Client: My target is a methylated-DNA--protein-cysteine methyltransferase, a DNA repair protein, from Microctonus. The site is a helix and its neighboring loops, and my binder is a 64-residue minibinder.

Target sequence: MVIKVFTMNLNEYNNAVNLSKFKIIYGIHSSPFGNCLIGVTDDQIAICHLWFFDNLSDVCLKIMEDEWPGIELIEDKSVTNEIIKSIFSDVDDNVSIFLKGTDFQINVWEALMNIPKGNTVTYSDVAGMIENPKAIRAVATAIASNRIGYLVPCHRVFPKNNSNTKFRWGVQRKFAMLNYEKATKVIN

Starting binder: QFPPELFKGLSEEEKELLESLFTLAFQNKNNEEKIKEKIKEYKEKGILKEQIENFEKWLKEFKQ

Predicted structure:
């Protein structure tokens, strides 16, 4: 899978909202990791939101509304179903993602994309990857703010010490993602 | 296979203890000795008996 990355800093986002430049098409689907809410931009069909949950789809939708203020959200499961197939099928499809955040957040999320599937690194490793080794706490905060689970691989980052790991969508789901990647790693 | 059902029915304290084993298994470093120490501790306390057996089976397959 090749992932094409589109980015928008917060100033660019506010301008795009004021000009009504795009909408988000969303749907709820099953995945190998439970239910997921996926959102894509209507202009480039770029994945901007991928959240995992067990119950309470209304809560998950409210969170999406809060993460994308001023953007029209349109439910279309037929469009989003094709994107879900591209993410989780055996077909080697290309996908696009859309990152909205501060320049620092975008830099961190793009660095996560360089962590090989089936591998894990530490938060200090990610700080080194962005050439800011002192910014470990800021890196951890940026990683925790990721809106695109699995594809932006925040699940591949661990604390250096023996502390239990954390994950926005639940530690058990983090382990499931890592195990899934090990089992589906393309070798031979 | 990863067994998410291993966590069903556990207290929050039990979940944290089992999660510490998986955390050590997924870290990109050799935690074999630390895993053995935790398993010994849990066995001595008589906790997570079924979960430990399934974790050990999973770990053997995962490391291959």
């Amino acid at each position: 899978m090749v992932i094409k990355v589109f980015t928008m800093n917060l100033n660019e986002y506010n301008n795009a909202v004021n000009l009504s430049k795009f909408k988000i098409i969303y749907g709820i689907h099953s995945s190998p990791f439970g239910n997921c809410l996926i959102g894509v931009t209507d202009d480039q069909i770029a994945i901007c939101h991928l959240w995992f949950f067990d119950n309470l789809s209304d809560v998950c939708l409210k969170i999406m509304e809060d993460e994308w203020p001023g953007i029209e959200l349109i439910e279309d499961k037929s469009v989003t179903n094709e994107i879900i197939k591209s993410i989780f099928s055996d077909v080697d499809d290309n996908v696009s993602i859309f990152l909205k955040g501060t320049d620092f957040q975008i830099n961190v999320w793009e660095a996560l994309m360089n962590i090989p599937k089936g591998n894990t690194v530490t938060y200090s490793d990610v700080a080194g990857m962005i050439e800011n080794p002192k910014a470990i706490r800021a890196v951890a905060t940026a990683i925790a703010s990721n809106r695109i689970g699995y594809l932006v691989p925040c699940h591949r980052v661990f604390p250096k010490n023996n502390s239990n790991t954390k994950f926005r969508w639940g530690v058990q789901r983090k382990f499931a993602m890592l195990n899934y990647e090990k089992a589906t790693k393309v070798i031979n | 296979q990863f067994p998410p059902e291993l966590f069903k029915g556990l207290s929050e304290e039990e979940k944290e203890l089992l999660e510490s084993l998986f955390t050590l298994a997924f870290q990109n470093k050799n935690n074999e000795e630390k895993i053995k120490e935790k398993i010994k501790e849990y066995k001595e306390k008589g906790i997570l008996k079924e979960q430990i057996e399934n974790f050990e089976k999973w770990l053997k397959e995962f490391k291959q």

Consultant: All structures and binding effects here are computed predictions, so experiments might show something different. In the starting model, the binder's Phe2, Glu19, Phe22 and Phe26 gather around Phe175 on the target helix, while binder residues 27 to 29 hydrogen-bond to the target's loops.

Client: Glu16, in binder helix 2, hydrogen-bonds through its backbone to the target's Asn164. Is binding worse or better with E16F?

Consultant: Far worse, by prediction. The variant has no reliable placement on the target, so there are no new contacts to interpret. A large hydrophobic ring may be a poor substitute for a charged group beside this polar loop. The starting design remains the baseline.

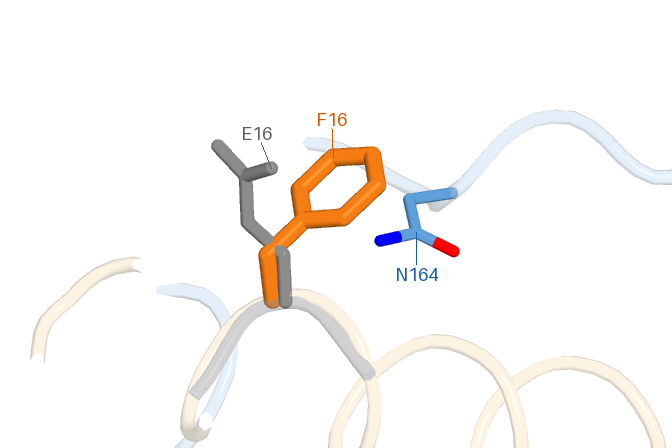
E16F is overlaid on the earlier design's pose near target Asn164, with the old side chain gray, the new one orange and the target blue. Dashes in these pictures mark polar contacts in a single prediction; the text goes by what most predictions agree on, which may be fewer bonds.

Client: Lys15, also in helix 2, only grazes the target's Gln172. What would you expect from K15Y?

Consultant: Expect weaker binding. The tyrosine rests against Gln172 and hydrogen-bonds to it, but binder Asn28 loses its bond to the backbone of target Thr120. The local gain may come at the expense of the fit elsewhere. Lys15 stays.

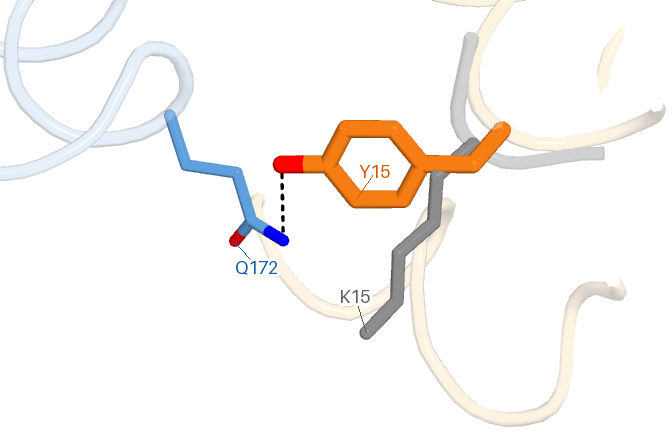
K15Y is shown with target Gln172.

Client: Phe22 in helix 2 lies against the target's Phe175. Suppose F22I is introduced. What happens to binding?

Consultant: It is predicted to weaken. Isoleucine still reaches Phe175, but binder Phe2 loses target Ala176, and binder Phe26 loses target Asn179. The larger ring may help position those other side chains, and it is retained.

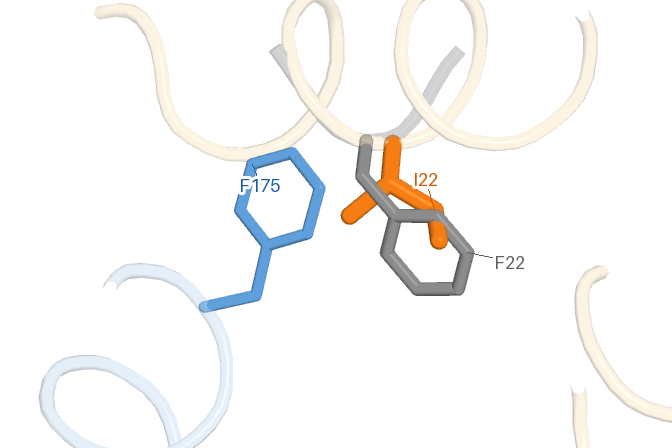
F22I is shown with target Phe175.

Client: Phe62 in helix 4 leans on the target's Lys182. Is binding worse or better with F62Y?

Consultant: Better, in the model. Tyr62 keeps that packing and adds a hydrogen bond from its own backbone to Lys182, although binder Phe26 loses touch with target Asn179. Since the bond does not use the new hydroxyl, the gain may reflect a shift in how the helix end sits. F62Y joins the baseline.

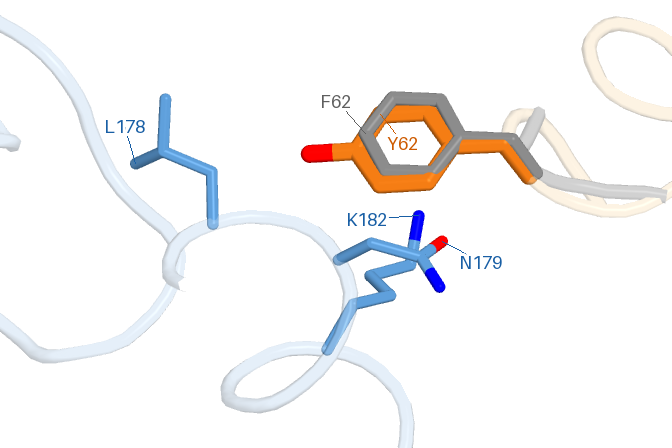
F62Y is shown with target Leu178, Asn179 and Lys182.

Client: Glu19 in helix 2 contacts the target's Val171 and Phe175. What would you expect from E19D?

Consultant: Expect roughly unchanged binding. Aspartate holds both contacts and adds a hydrogen bond to target Gln172. Such a bond may merely replace one with water, for little net gain. The baseline keeps Glu19.

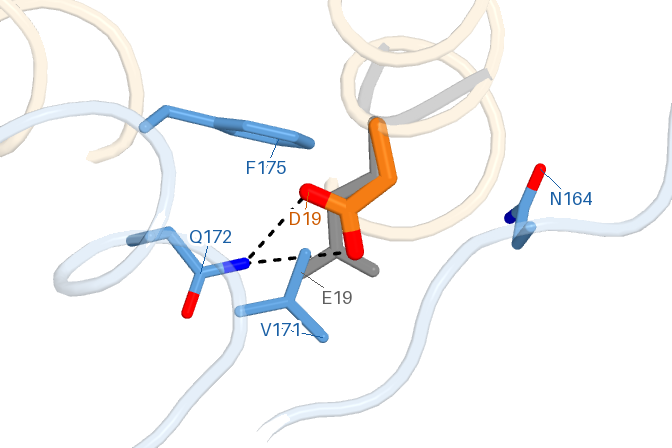
E19D is shown with target Asn164, Val171, Gln172 and Phe175.

Client: Lys34 in helix 3 touches the target's Asn162 and hydrogen-bonds to it. Suppose the binder carries K34Y. What happens?

Consultant: Predicted binding weakens sharply, and no dependable bound arrangement emerges. Perhaps a rigid ring cannot stand in for the flexible, charged lysine, but there is no trustworthy structure to confirm that. The mutation is dropped.

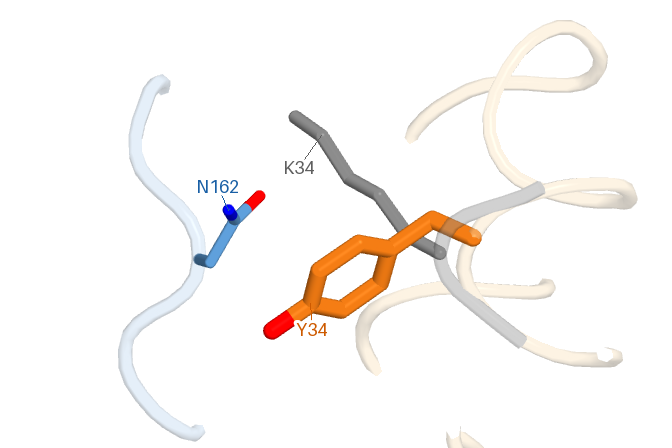
K34Y is overlaid on the earlier design's pose near target Asn162.

Client: Pro3 in helix 1 has no consistent contact with the target. Is binding worse or better with P3I?

Consultant: The prediction is better. Ile3 settles against the target's Phe175 and Asn179, and neighboring binder Pro4 gains contact with target Gln172. The branched hydrocarbon probably extends the hydrophobic cover around Phe175. The baseline now carries P3I and F62Y.

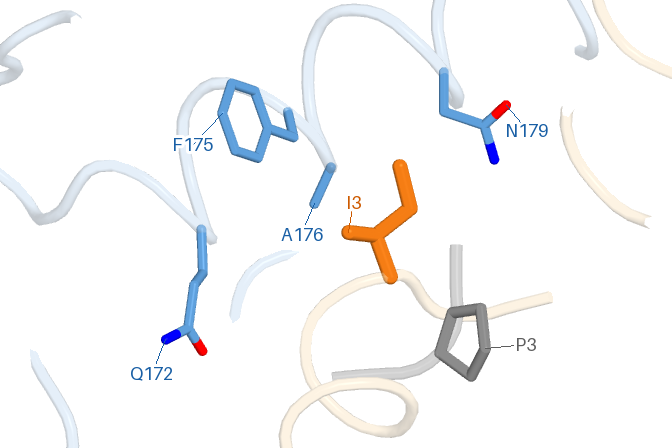
P3I is shown with target Gln172, Phe175, Ala176 and Asn179.

Client: In this baseline, Phe26 of helix 2 sits among the target's Phe158, Phe175, Leu178 and Asn179, with its backbone bonded to target Thr120. What would you expect from F26Y?

Consultant: Expect much weaker binding. Tyrosine keeps most of those contacts and hydrogen-bonds to the backbone of Phe175, but loses Asn179. Binder Pro4 also leaves target Gln172 and Ala176, while binder Ile3 reaches Ala176 and binder Gln1 bonds to the backbone of target Pro32. My inference is that fitting a hydroxyl into this largely hydrophobic pocket costs more than the new bond repays. Phe26 stays.

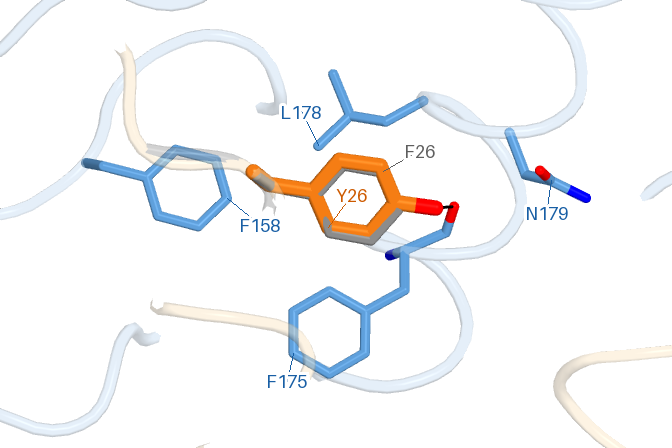
F26Y is shown with target Phe158, Phe175, Leu178 and Asn179.

Client: Phe7 in helix 1 rests on the target's Gln172 and Phe175. Suppose F7T is introduced. How does binding respond?

Consultant: It is predicted to fall steeply. Threonine keeps Gln172 but loses Phe175. Binder Ile3 moves from the target's Phe175 and Asn179 to its Phe33, Gln172 and Arg173, and binder Pro4 loses Gln172. This suggests that the ring both covers Phe175 and helps seat helix 1. The baseline is unchanged.

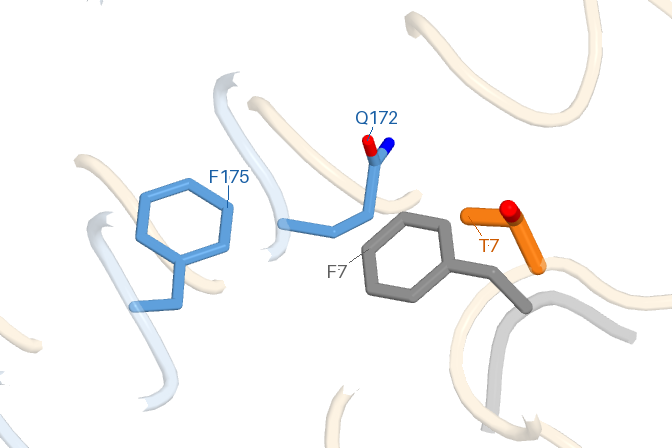
F7T is shown with target Gln172 and Phe175.

Client: Is binding worse or better with F7Q, which replaces that same ring against Gln172 and Phe175?

Consultant: Far worse, the model says. Glutamine only brushes Gln172 and misses Phe175. With no other contact changes apparent, losing the ring's own packing seems enough to hurt. Phe7 is kept.

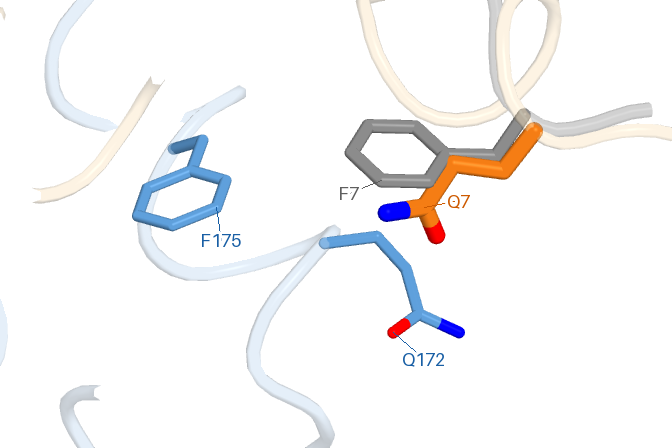
F7Q is shown with target Gln172 and Phe175.

Client: Back to binder Phe26, in the pocket beside the target's Phe158, Phe175 and Leu178. What would you expect from F26R?

Consultant: Expect far weaker binding, with no convincing docked structure. Burying a charge among those hydrophobic side chains is probably costly, in line with the tyrosine result. The baseline stands.

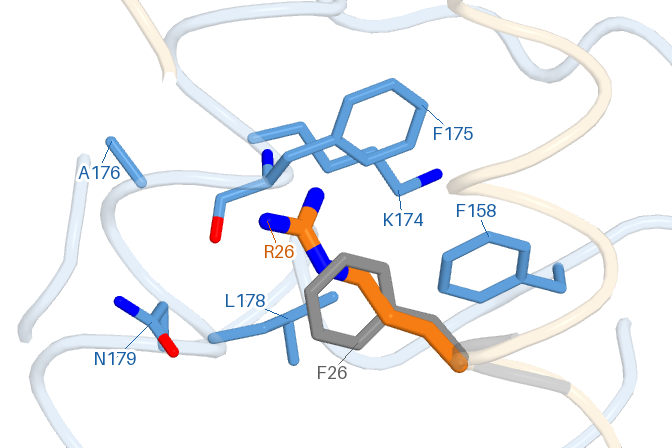
F26R is overlaid on the earlier design's pose with target Phe158, Lys174, Phe175, Ala176, Leu178 and Asn179.

Client: Binder Glu16 now makes only glancing contact with the target's Asn164. Suppose E16Y goes in. What happens?

Consultant: Modelled binding weakens. Tyr16 lies against Asn164 and bonds to it through its own backbone. Binder Thr23 gains contact with Asn164 and a bond to the backbone of target Thr165, while binder Pro4 loses target Gln172. These contacts do not readily explain the decline, but both aromatic replacements fare worse than glutamate, which stays.

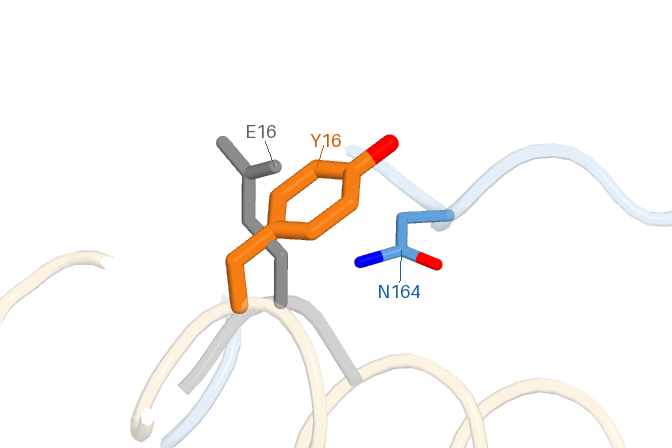
E16Y is shown with target Asn164.

Client: Binder Phe26 has its pocket contacts and that backbone bond to target Thr120. Is binding worse or better with F26L?

Consultant: Neither; it is predicted to be about the same. Leucine keeps the target's Phe175 and Leu178 but gives up Phe158, Asn179 and the Thr120 bond. Binder Asn28 gains target Asn119, binder Pro4 loses target Gln172, and binder Gln27 loses its bond to the backbone of target Pro159. Nonpolar bulk apparently matters more here than aromaticity. With no clear gain, the baseline keeps Phe26.

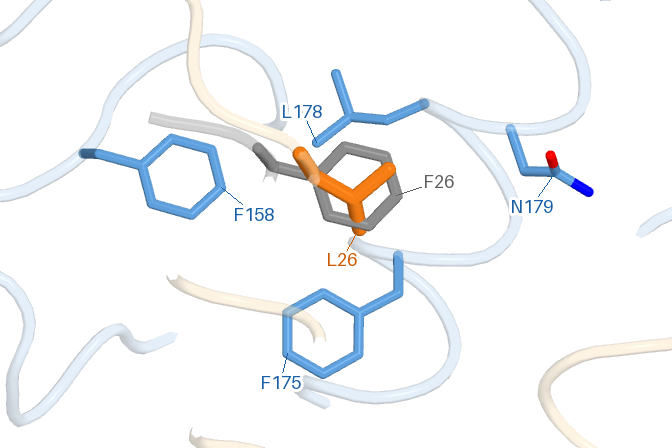
F26L is shown with target Phe158, Phe175, Leu178 and Asn179.

Client: What would you expect from F26T, which puts threonine in place of the ring in that same pocket?

Consultant: Expect weaker binding. Thr26 touches only target Leu178. Binder Ile3 replaces Pro4 against target Ala176, and binder Asn28 gains packing against target Thr120. Threonine is probably too small and polar to fill the space as leucine does, so it is not carried forward.

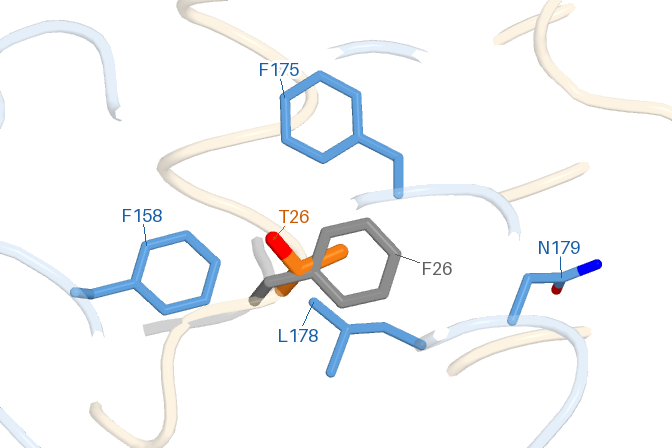
F26T is shown with target Phe158, Phe175, Leu178 and Asn179.

Client: Lys29, in a binder loop, hydrogen-bonds to the backbone of the target's Lys160. Suppose K29R is introduced. What happens to binding?

Consultant: Little change is predicted. Arginine keeps that bond and adds others to the target's Asn161 backbone and Asn162, while binder Pro4 loses target Gln172. Competition from water may limit what these loop bonds are worth. Lys29 stays.

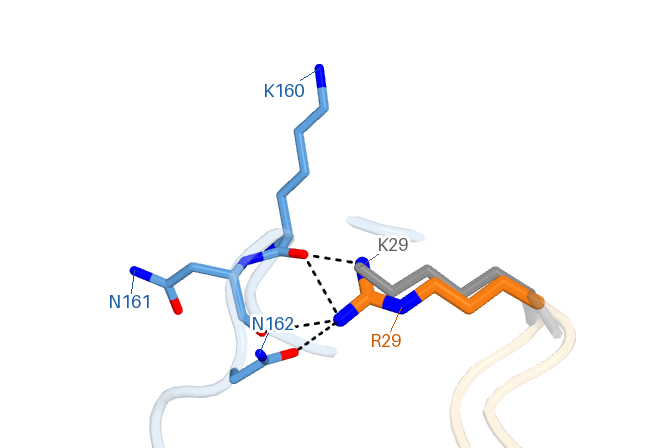
K29R is shown with target Lys160, Asn161 and Asn162.

Client: Which design comes out best overall?

Consultant: The one with P3I and F62Y, which is predicted to bind far better than the start.

Its sequence is: QFIPELFKGLSEEEKELLESLFTLAFQNKNNEEKIKEKIKEYKEKGILKEQIENFEKWLKEYKQ

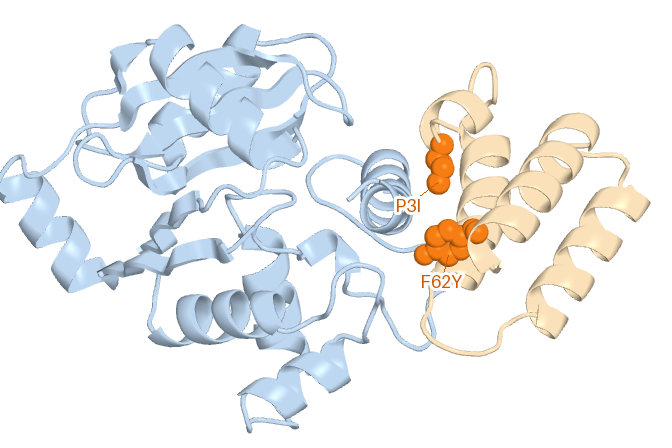
The whole final complex is shown with the target pale blue, the binder pale orange, and the side chains changed by P3I and F62Y as orange spheres.

Client: So what does this target want from a binder?

Consultant: The predictions favor hydrophobic cover around the target's Phe175. On the binder, that means isoleucine at position 3, phenylalanine at 7 and 22, and a sizable nonpolar side chain, phenylalanine or leucine, at 26. Around that core they favor tyrosine at 62 against target Lys182, glutamate at 16, and lysine over tyrosine at 15 and 34. Either acid serves at 19, and lysine or arginine at 29. The best model also keeps hydrogen bonds from binder Gln27, Asn28 and Trp58, though no variant changes those residues.

The predictions argue against polar or charged side chains at binder positions 7 and 26, isoleucine at 22, and aromatic rings at 15, 16 and 34. They also caution against trusting an extra hydrogen bond, since several variants gain one while their computed binding holds level or falls.